# Fitting a helical minibinder to a YheU protein

The target is a bacterial protein of the YheU family, or possibly one domain of it. Its binding site combines helix, strand and loop, with hydrophobic side chains bordered by polar and acidic ones.

Target sequence: MRIPWQSLADETLTALIEEFVSREGTDYGQHEYTLEEKVSHVRRQLKCGDAEIDFDVESSTCNIVAVTK

The starting binder, 81 residues long: NISELEEKIDKLKAKLQQNLREYREMEAAEEAAEGESERRRRRRRRLRRRYKALILLLMELLILAMRELLEELRRRRKQQQ

Co-folded model of the target and the binder:
């Protein structure tokens, strides 16, 4: 299910983004970006509409995915 | 569509309870585990982040679904008056 990022409390949104950027296998391993820098990047993507939050209730899996147009 | 909301609420409650139970079990197991490696510490940090995010999200989704159900029940009562 798609979740509007605007409807989430800031604590919840931050926790979701932090979890997402902390996963192994992201491209962040090529540069030493801080956690805060990674979170800020994802927040900008959500704000500009380039990313959205997808949650699968059955698997309890939350992903931040690129918006395709 | 009260029945769809009730099913959603039941599913969200079950998932929230499952994740809370798993989180408590993880914390109990970690407290008992001494002499940890860096790989184990990284895994624990990753799991804590995951459970924190999921529990917060599930709580918000559950609250929203319960509000929707209450609004539907109020609308149903008005139609019966």
């Amino acid at each position: 299910m798609r979740i509007p990022w605007q409807s989430l409390a800031d604590e919840t949104l931050t926790a979701l983004i932090e979890e997402f950027v902390s996963r192994e296998g992201t491209d962040y391993g090529q540069h030493e970006y801080t956690l805060e820098e990674k979170v800020s990047h994802v927040r900008r993507q959500l704000k500009c509409g380039d990313a959205e939050i997808d949650f699968d209730v059955e698997s309890s899996t939350c992903n931040i995915v690129a918006v395709t147009k | 569509n009260i029945s769809e909301l009730e099913e959603k609420i039941d599913k969200l409650k079950a998932k929230l309870q499952q994740n809370l139970r798993e989180y408590r079990e993880m914390e109990a197991a970690e407290e008992a585990a001494e002499g940890e490696s860096e790989r184990r510490r990284r895994r624990r940090r990753r799991l804590r982040r995951r459970y924190k995010a999921l529990i917060l999200l599930l709580m918000e989704l559950l609250i929203l679904a319960m509000r929707e159900l209450l609004e539907e029940l109020r609308r149903r009562r008005k139609q019966q008056q």

The binder's second helix lies across target Ile3, Leu16 and Phe55, while its first helix meets target Val57 and Glu58. Every structure and binding effect here is computed, not measured. Each mutant is built from, and compared with, the best design so far: the incumbent.

## The second helix and its surroundings

Does R50N+L57F improve the fit at the interface? No, predicted binding is far worse. Binder Arg50 originally hydrogen-bonds to the backbone of target Ser60, and binder Leu57 nestles among target Ile3, Leu16, Phe55 and Cys62. The mutant cannot be placed reliably. A ring may crowd that pocket, but either change could be responsible.

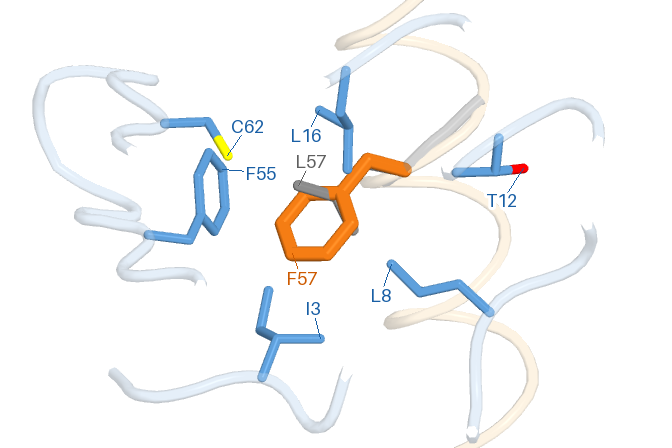
L57F, overlaid on the earlier pose, with the old side chain gray, the new one orange, and target residues including Leu16 and Phe55 blue. In every panel, a dashed line is a polar contact in that particular model; the text counts only contacts that most of the models share.

What is the call on K52L+L57F: keep, cut or indifferent? Cut; modelled binding falls sharply. The changes replace binder Lys52, which rests against target Ala15, and again the pocket leucine. No dependable pose emerges. Suspicion falls on the shared phenylalanine, though neither mutant isolates it.

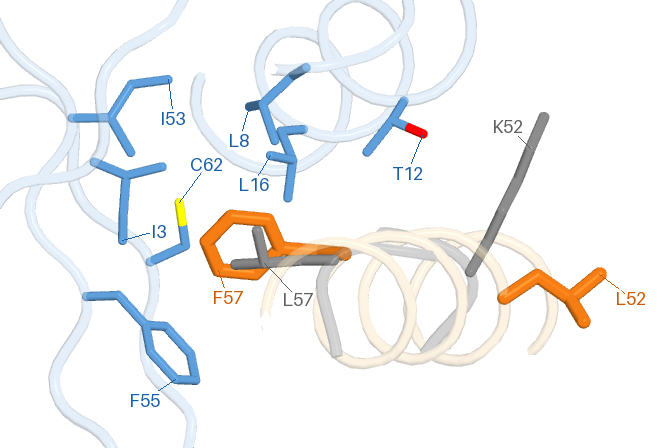
K52L+L57F, with target Ile3, Leu16, Phe55 and Cys62.

Which binds more strongly, L54I or the incumbent? The mutant is predicted to, and becomes the new incumbent. Binder Leu54 touches target Phe55 and Ser60, whereas isoleucine keeps only the serine contact. Binder Asn19 gains a hydrogen bond to that same serine, so the different branching may let the first helix settle more favorably.

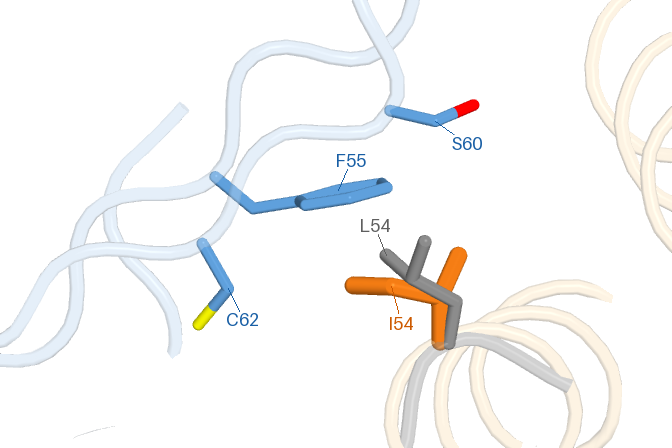
L54I beside target Phe55, Ser60 and Cys62.

Does L12F+R49K tend to improve or spoil binding? Neither, by prediction, so the incumbent stays. At binder position 12, phenylalanine turns a glancing contact with target Val57 into packing against it and target Met1. At 49, lysine loses arginine's salt bridge to target Glu18, but stays against target Glu19 and hydrogen-bonds to target Ser22. Gains and losses may cancel.

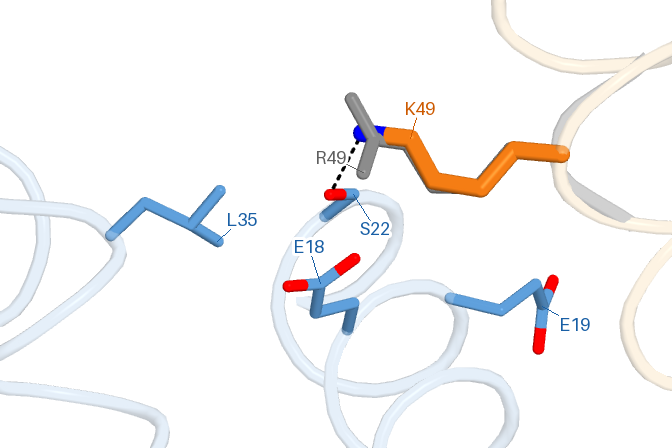
R49K near target Glu18, Glu19 and Ser22.

Is R49E+L57H likely to harm binding? Yes, severe harm is predicted, and the binder's placement becomes uncertain. Glutamate replaces the arginine paired with target Glu18, inviting repulsion, while polar histidine replaces leucine in the hydrophobic pocket. Either could explain the loss.

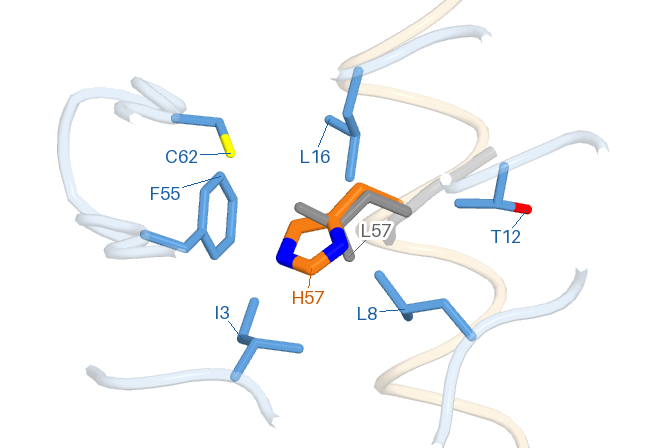
L57H, overlaid on the earlier pose, among target Ile3, Leu16 and Phe55.

Could R50N cost the binder some grip? Yes, the modelled grip loosens. In the incumbent, Arg50 lies against target Glu19 and hydrogen-bonds to target Thr61. Asparagine touches and hydrogen-bonds to the glutamate but loses the threonine, suggesting that arginine's reach or charge matters.

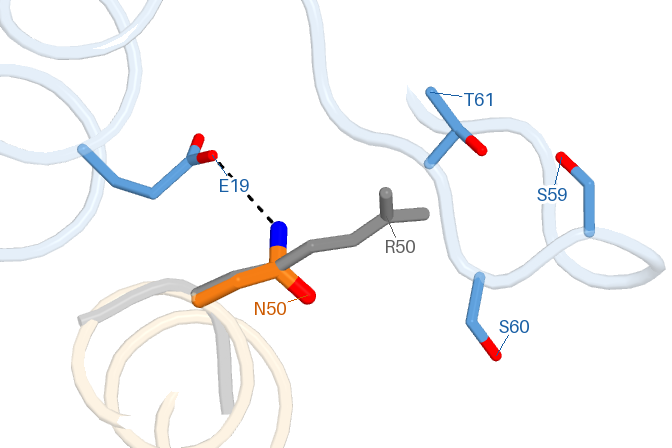
R50N with target Glu19, Ser60 and Thr61.

Does A53G make the surfaces more complementary? No, computed binding worsens. The methyl group of binder Ala53 sits against target Ala15 and Leu16, which glycine only grazes. Binder Lys52 picks up target Ala15, but binder Leu57 loses target Ile3. Glycine probably leaves a gap and may also loosen the helix.

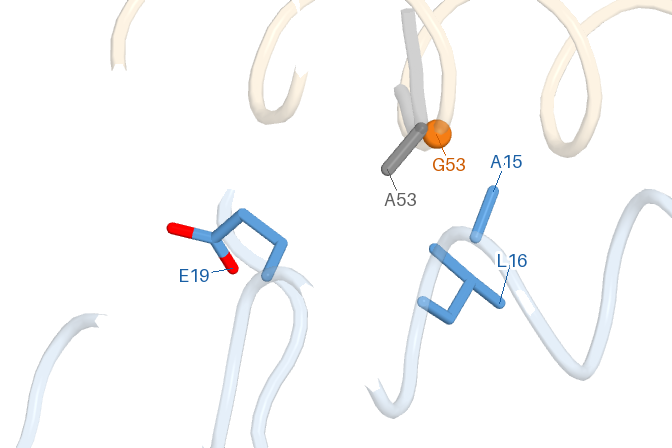
A53G facing target Ala15, Leu16 and Glu19.

## Polar contacts along the second helix

Is I54E+E60R one to keep, cut or shrug at? Cut; predicted binding is much weaker, with no trustworthy pose. In the incumbent, Ile54 touches target Ser60, while binder Glu60 lies against target Leu8 and hydrogen-bonds to target Thr12 and the backbone of target Ala9. Adding a charge at one position or reversing it at the other could disturb these contacts.

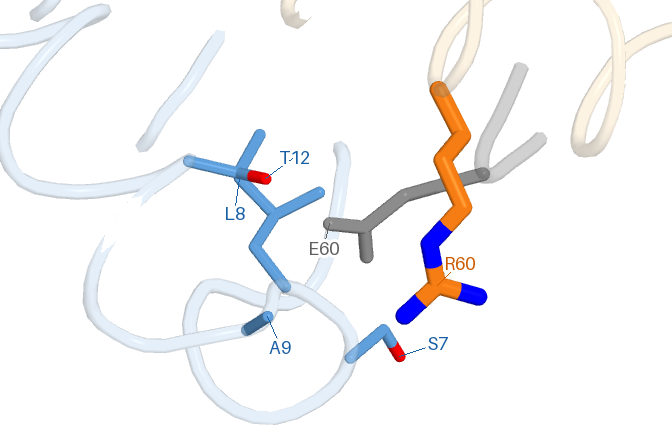
E60R near target Leu8, Ala9 and Thr12.

How does E60S rank against the incumbent? They look equivalent in prediction, and the change is not kept. Serine gives up the glutamate's hydrogen bonds and merely brushes target Leu8 and Thr12. Those bonds may bring little net benefit, perhaps because fixing a long, charged side chain in place has its own cost.

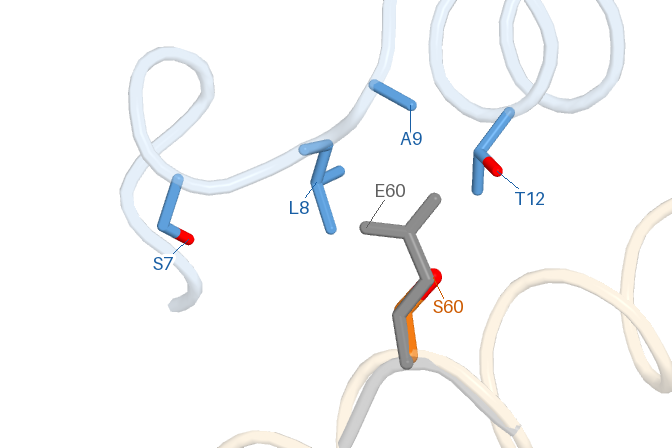
E60S beside target Leu8, Ala9 and Thr12.

Would R50G help or spoil binding? It is expected to spoil it badly. Glycine loses the hydrogen bond to target Thr61 and scarcely reaches target Glu19, which binder Arg49 also releases. The larger loss than with asparagine may reflect both missing contacts and a more flexible helix.

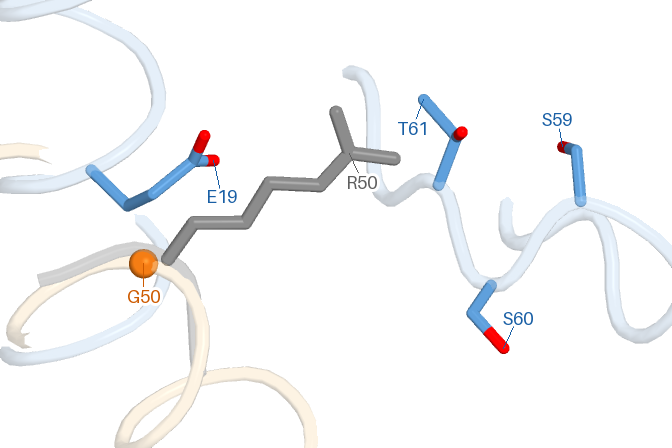
R50G with target Glu19, Ser60 and Thr61.

## Across both helices

Should we expect E60T+L61A to hurt? Yes, computed binding drops steeply. Binder Thr60 retains target Leu8 but neither hydrogen bond. Binder Ala61 touches target Met1 instead of leucine's partners, target Ile3 and Phe55, and contacts with target Glu11 and Glu19 fall away elsewhere. Since serine is tolerated at 60, the lost leucine is the likelier cause, though it is not isolated.

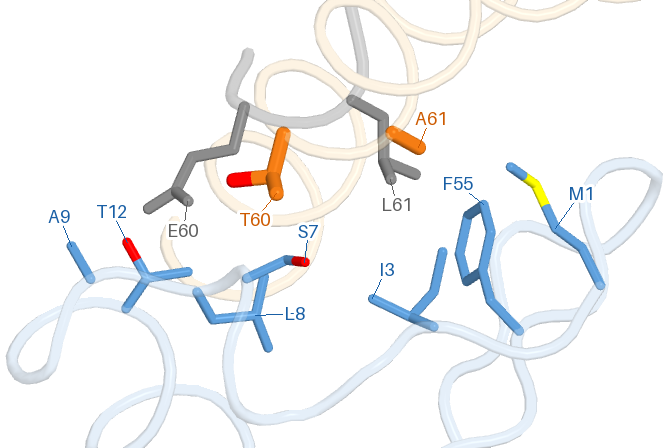
E60T+L61A with target Ile3, Leu8, Thr12 and Phe55.

Could K8I+L64V loosen the binder's hold? No, the predicted hold stays about the same, and the incumbent remains. Binder Lys8 and Leu64 only skim target Met1 and Ser7, respectively, and neither replacement makes a lasting contact. There seems little to lose at these edges.

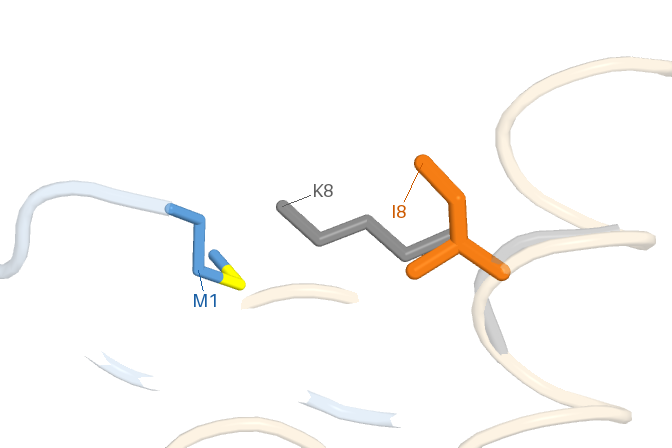
K8I and target Met1.

Which holds the target better, L57V or the incumbent? The incumbent, as modelled. Binder Leu57 reaches target Ile3, Leu8, Leu16, Phe55 and Cys62, but valine keeps only the phenylalanine. Binder Leu61 gains target Met1, while binder Ala53 and Leu56 lose target Leu16 and Glu11, respectively. Valine appears too short to fill the pocket.

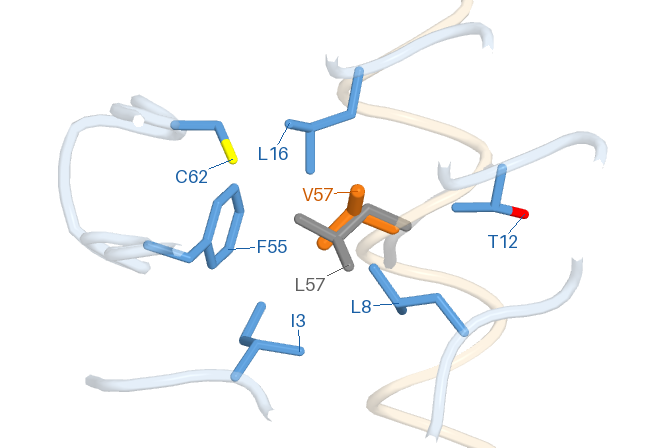
L57V among target Ile3, Leu8, Leu16, Phe55 and Cys62.

Does K11L+M26A tend to strengthen or weaken binding? The prediction suggests neither, so both changes are dropped. Binder Leu11 keeps target Val57 but loses lysine's salt bridge to target Glu58. Binder Lys15 forms a bridge to that glutamate, which may compensate. Binder position 26 has no persistent target contact before or after.

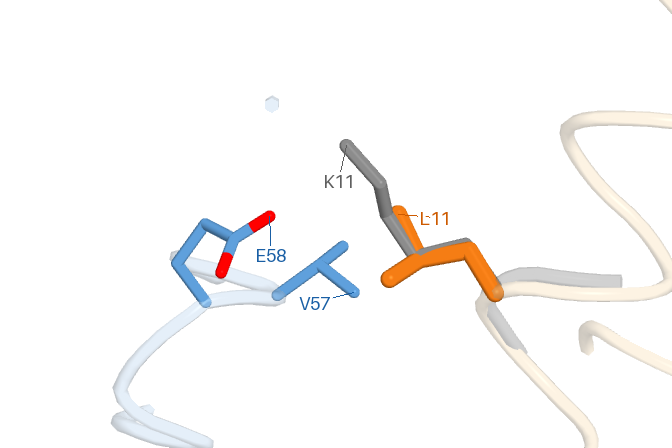
K11L beside target Val57 and Glu58.

Is L12M likely to do damage? No, it is predicted to be neutral, and the incumbent stands. Leucine and methionine both just graze target Val57. Binder Arg49 gains packing against target Glu18, without evident benefit.

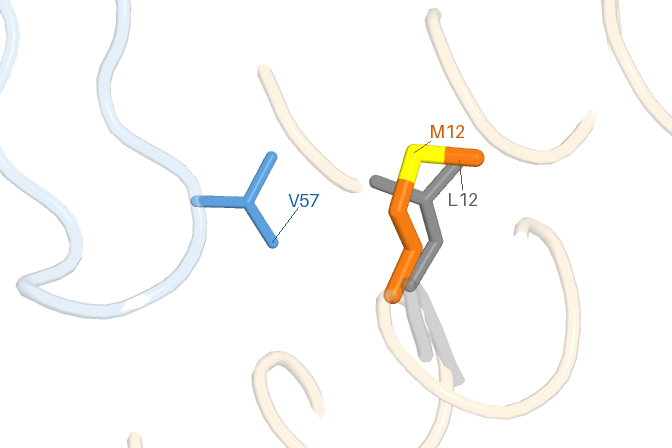
L12M next to target Val57.

## Around target Phe55 and Thr12

Might L58D weaken the grip? Yes, the computed grip weakens greatly, and no convincing pose remains. Binder Leu58 rests against target Phe55. Aspartate probably suits that spot poorly, putting a short, charged side chain against a nonpolar ring.

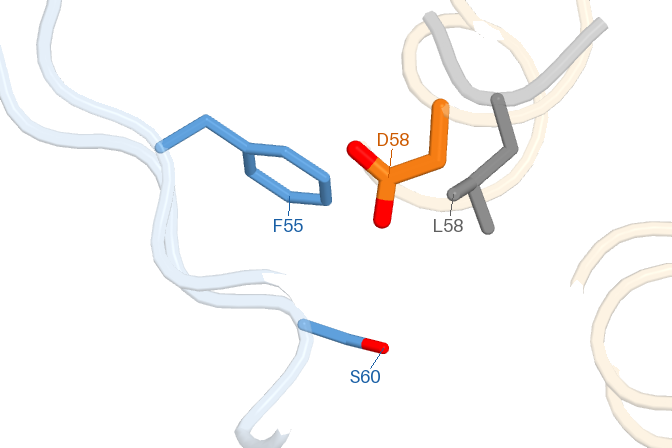
L58D, overlaid on the earlier pose, near target Phe55 and Ser60.

Does L57V+E60M give a better match to the target? No, modelled binding is far worse. Binder Val57 retains only target Ile3 and Phe55, while binder Met60 touches target Pro4 and Leu8 without the glutamate's hydrogen bonds. The binder shifts, gaining contacts with target Met1 but losing some with target Ala15, Glu19 and Glu58. Methionine seems to compound the cost of valine alone.

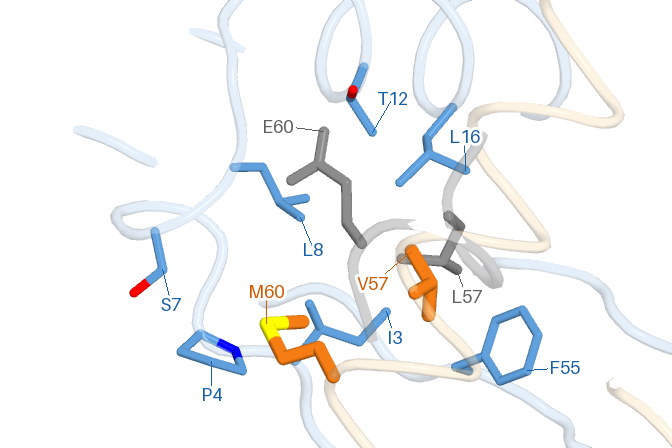
L57V+E60M with target Ile3, Pro4, Leu8 and Phe55.

Keep, cut or indifferent on L61F? Cut; expected binding deteriorates sharply. Binder Leu61 fits against target Ile3 and Phe55, whereas the mutant has no reliable placement. Both side chains are hydrophobic, so the ring's size or shape is the probable obstacle.

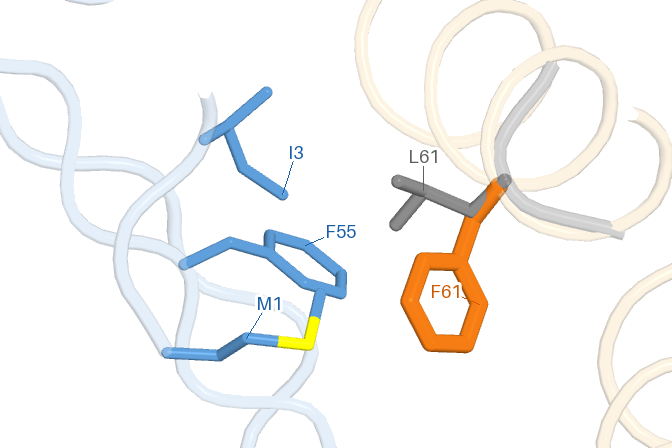
L61F near target Met1, Ile3 and Phe55.

Which ranks higher for binding, K52R+E60D or the incumbent? The mutant is predicted to be stronger, and takes over. Binder Lys52 has no steady partner in the incumbent, but arginine forms a salt bridge with target Glu11. Binder Asp60 keeps the hydrogen bonds to target Ala9 and Thr12 with a shorter side chain. Binder Leu57 and Leu64 also gain packing against target Thr12 and Ser7, respectively. Either change, or both, could supply the gain.

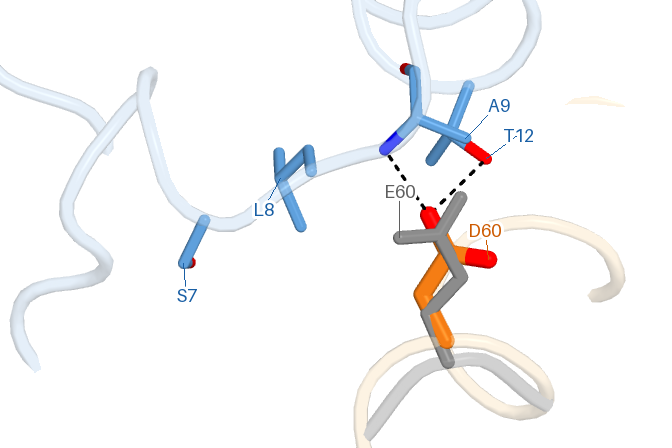
E60D beside target Ser7, Leu8, Ala9 and Thr12.

## The whole interface

The best design overall carries L54I+K52R+E60D and is predicted to bind better than the start, with a confidently modelled interface.

Its sequence: NISELEEKIDKLKAKLQQNLREYREMEAAEEAAEGESERRRRRRRRLRRRYRAIILLLMDLLILAMRELLEELRRRRKQQQ

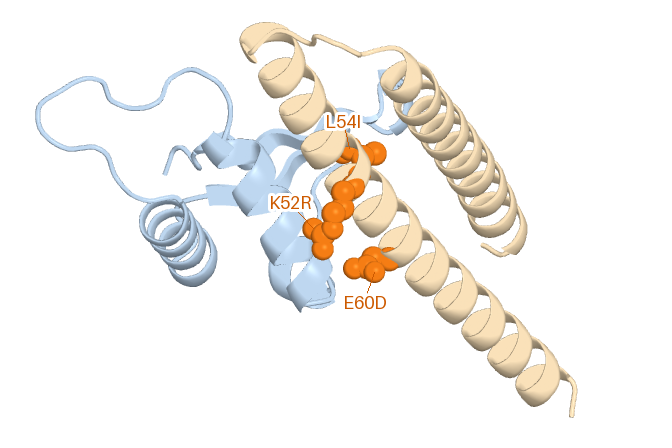
The final complex, with the target pale blue, the binder pale orange, and the side chains changed from the start as orange spheres.

The predictions favor a closely fitted hydrophobic center on the binder's second helix. That means Leu57 in the pocket around target Leu16 and Phe55, Leu58 and Leu61 against the same phenylalanine, small Ala53 against target Ala15 and Leu16, and isoleucine in preference to leucine at 54.

Around that center, they favor long, positive side chains facing the target's glutamates: arginine at binder position 50, and arginine or possibly lysine at 49. Binder Arg52 and Asp60 are supported as a pair. The first-helix positions tried, 8, 11, 12 and 26, appear more forgiving.

The predictions argue against glycine at binder positions 50 or 53, asparagine at 50, valine at 57, aspartate at 58 and phenylalanine at 61. Rings at 57 and alanine at 61 also look risky, although that evidence comes only from paired changes.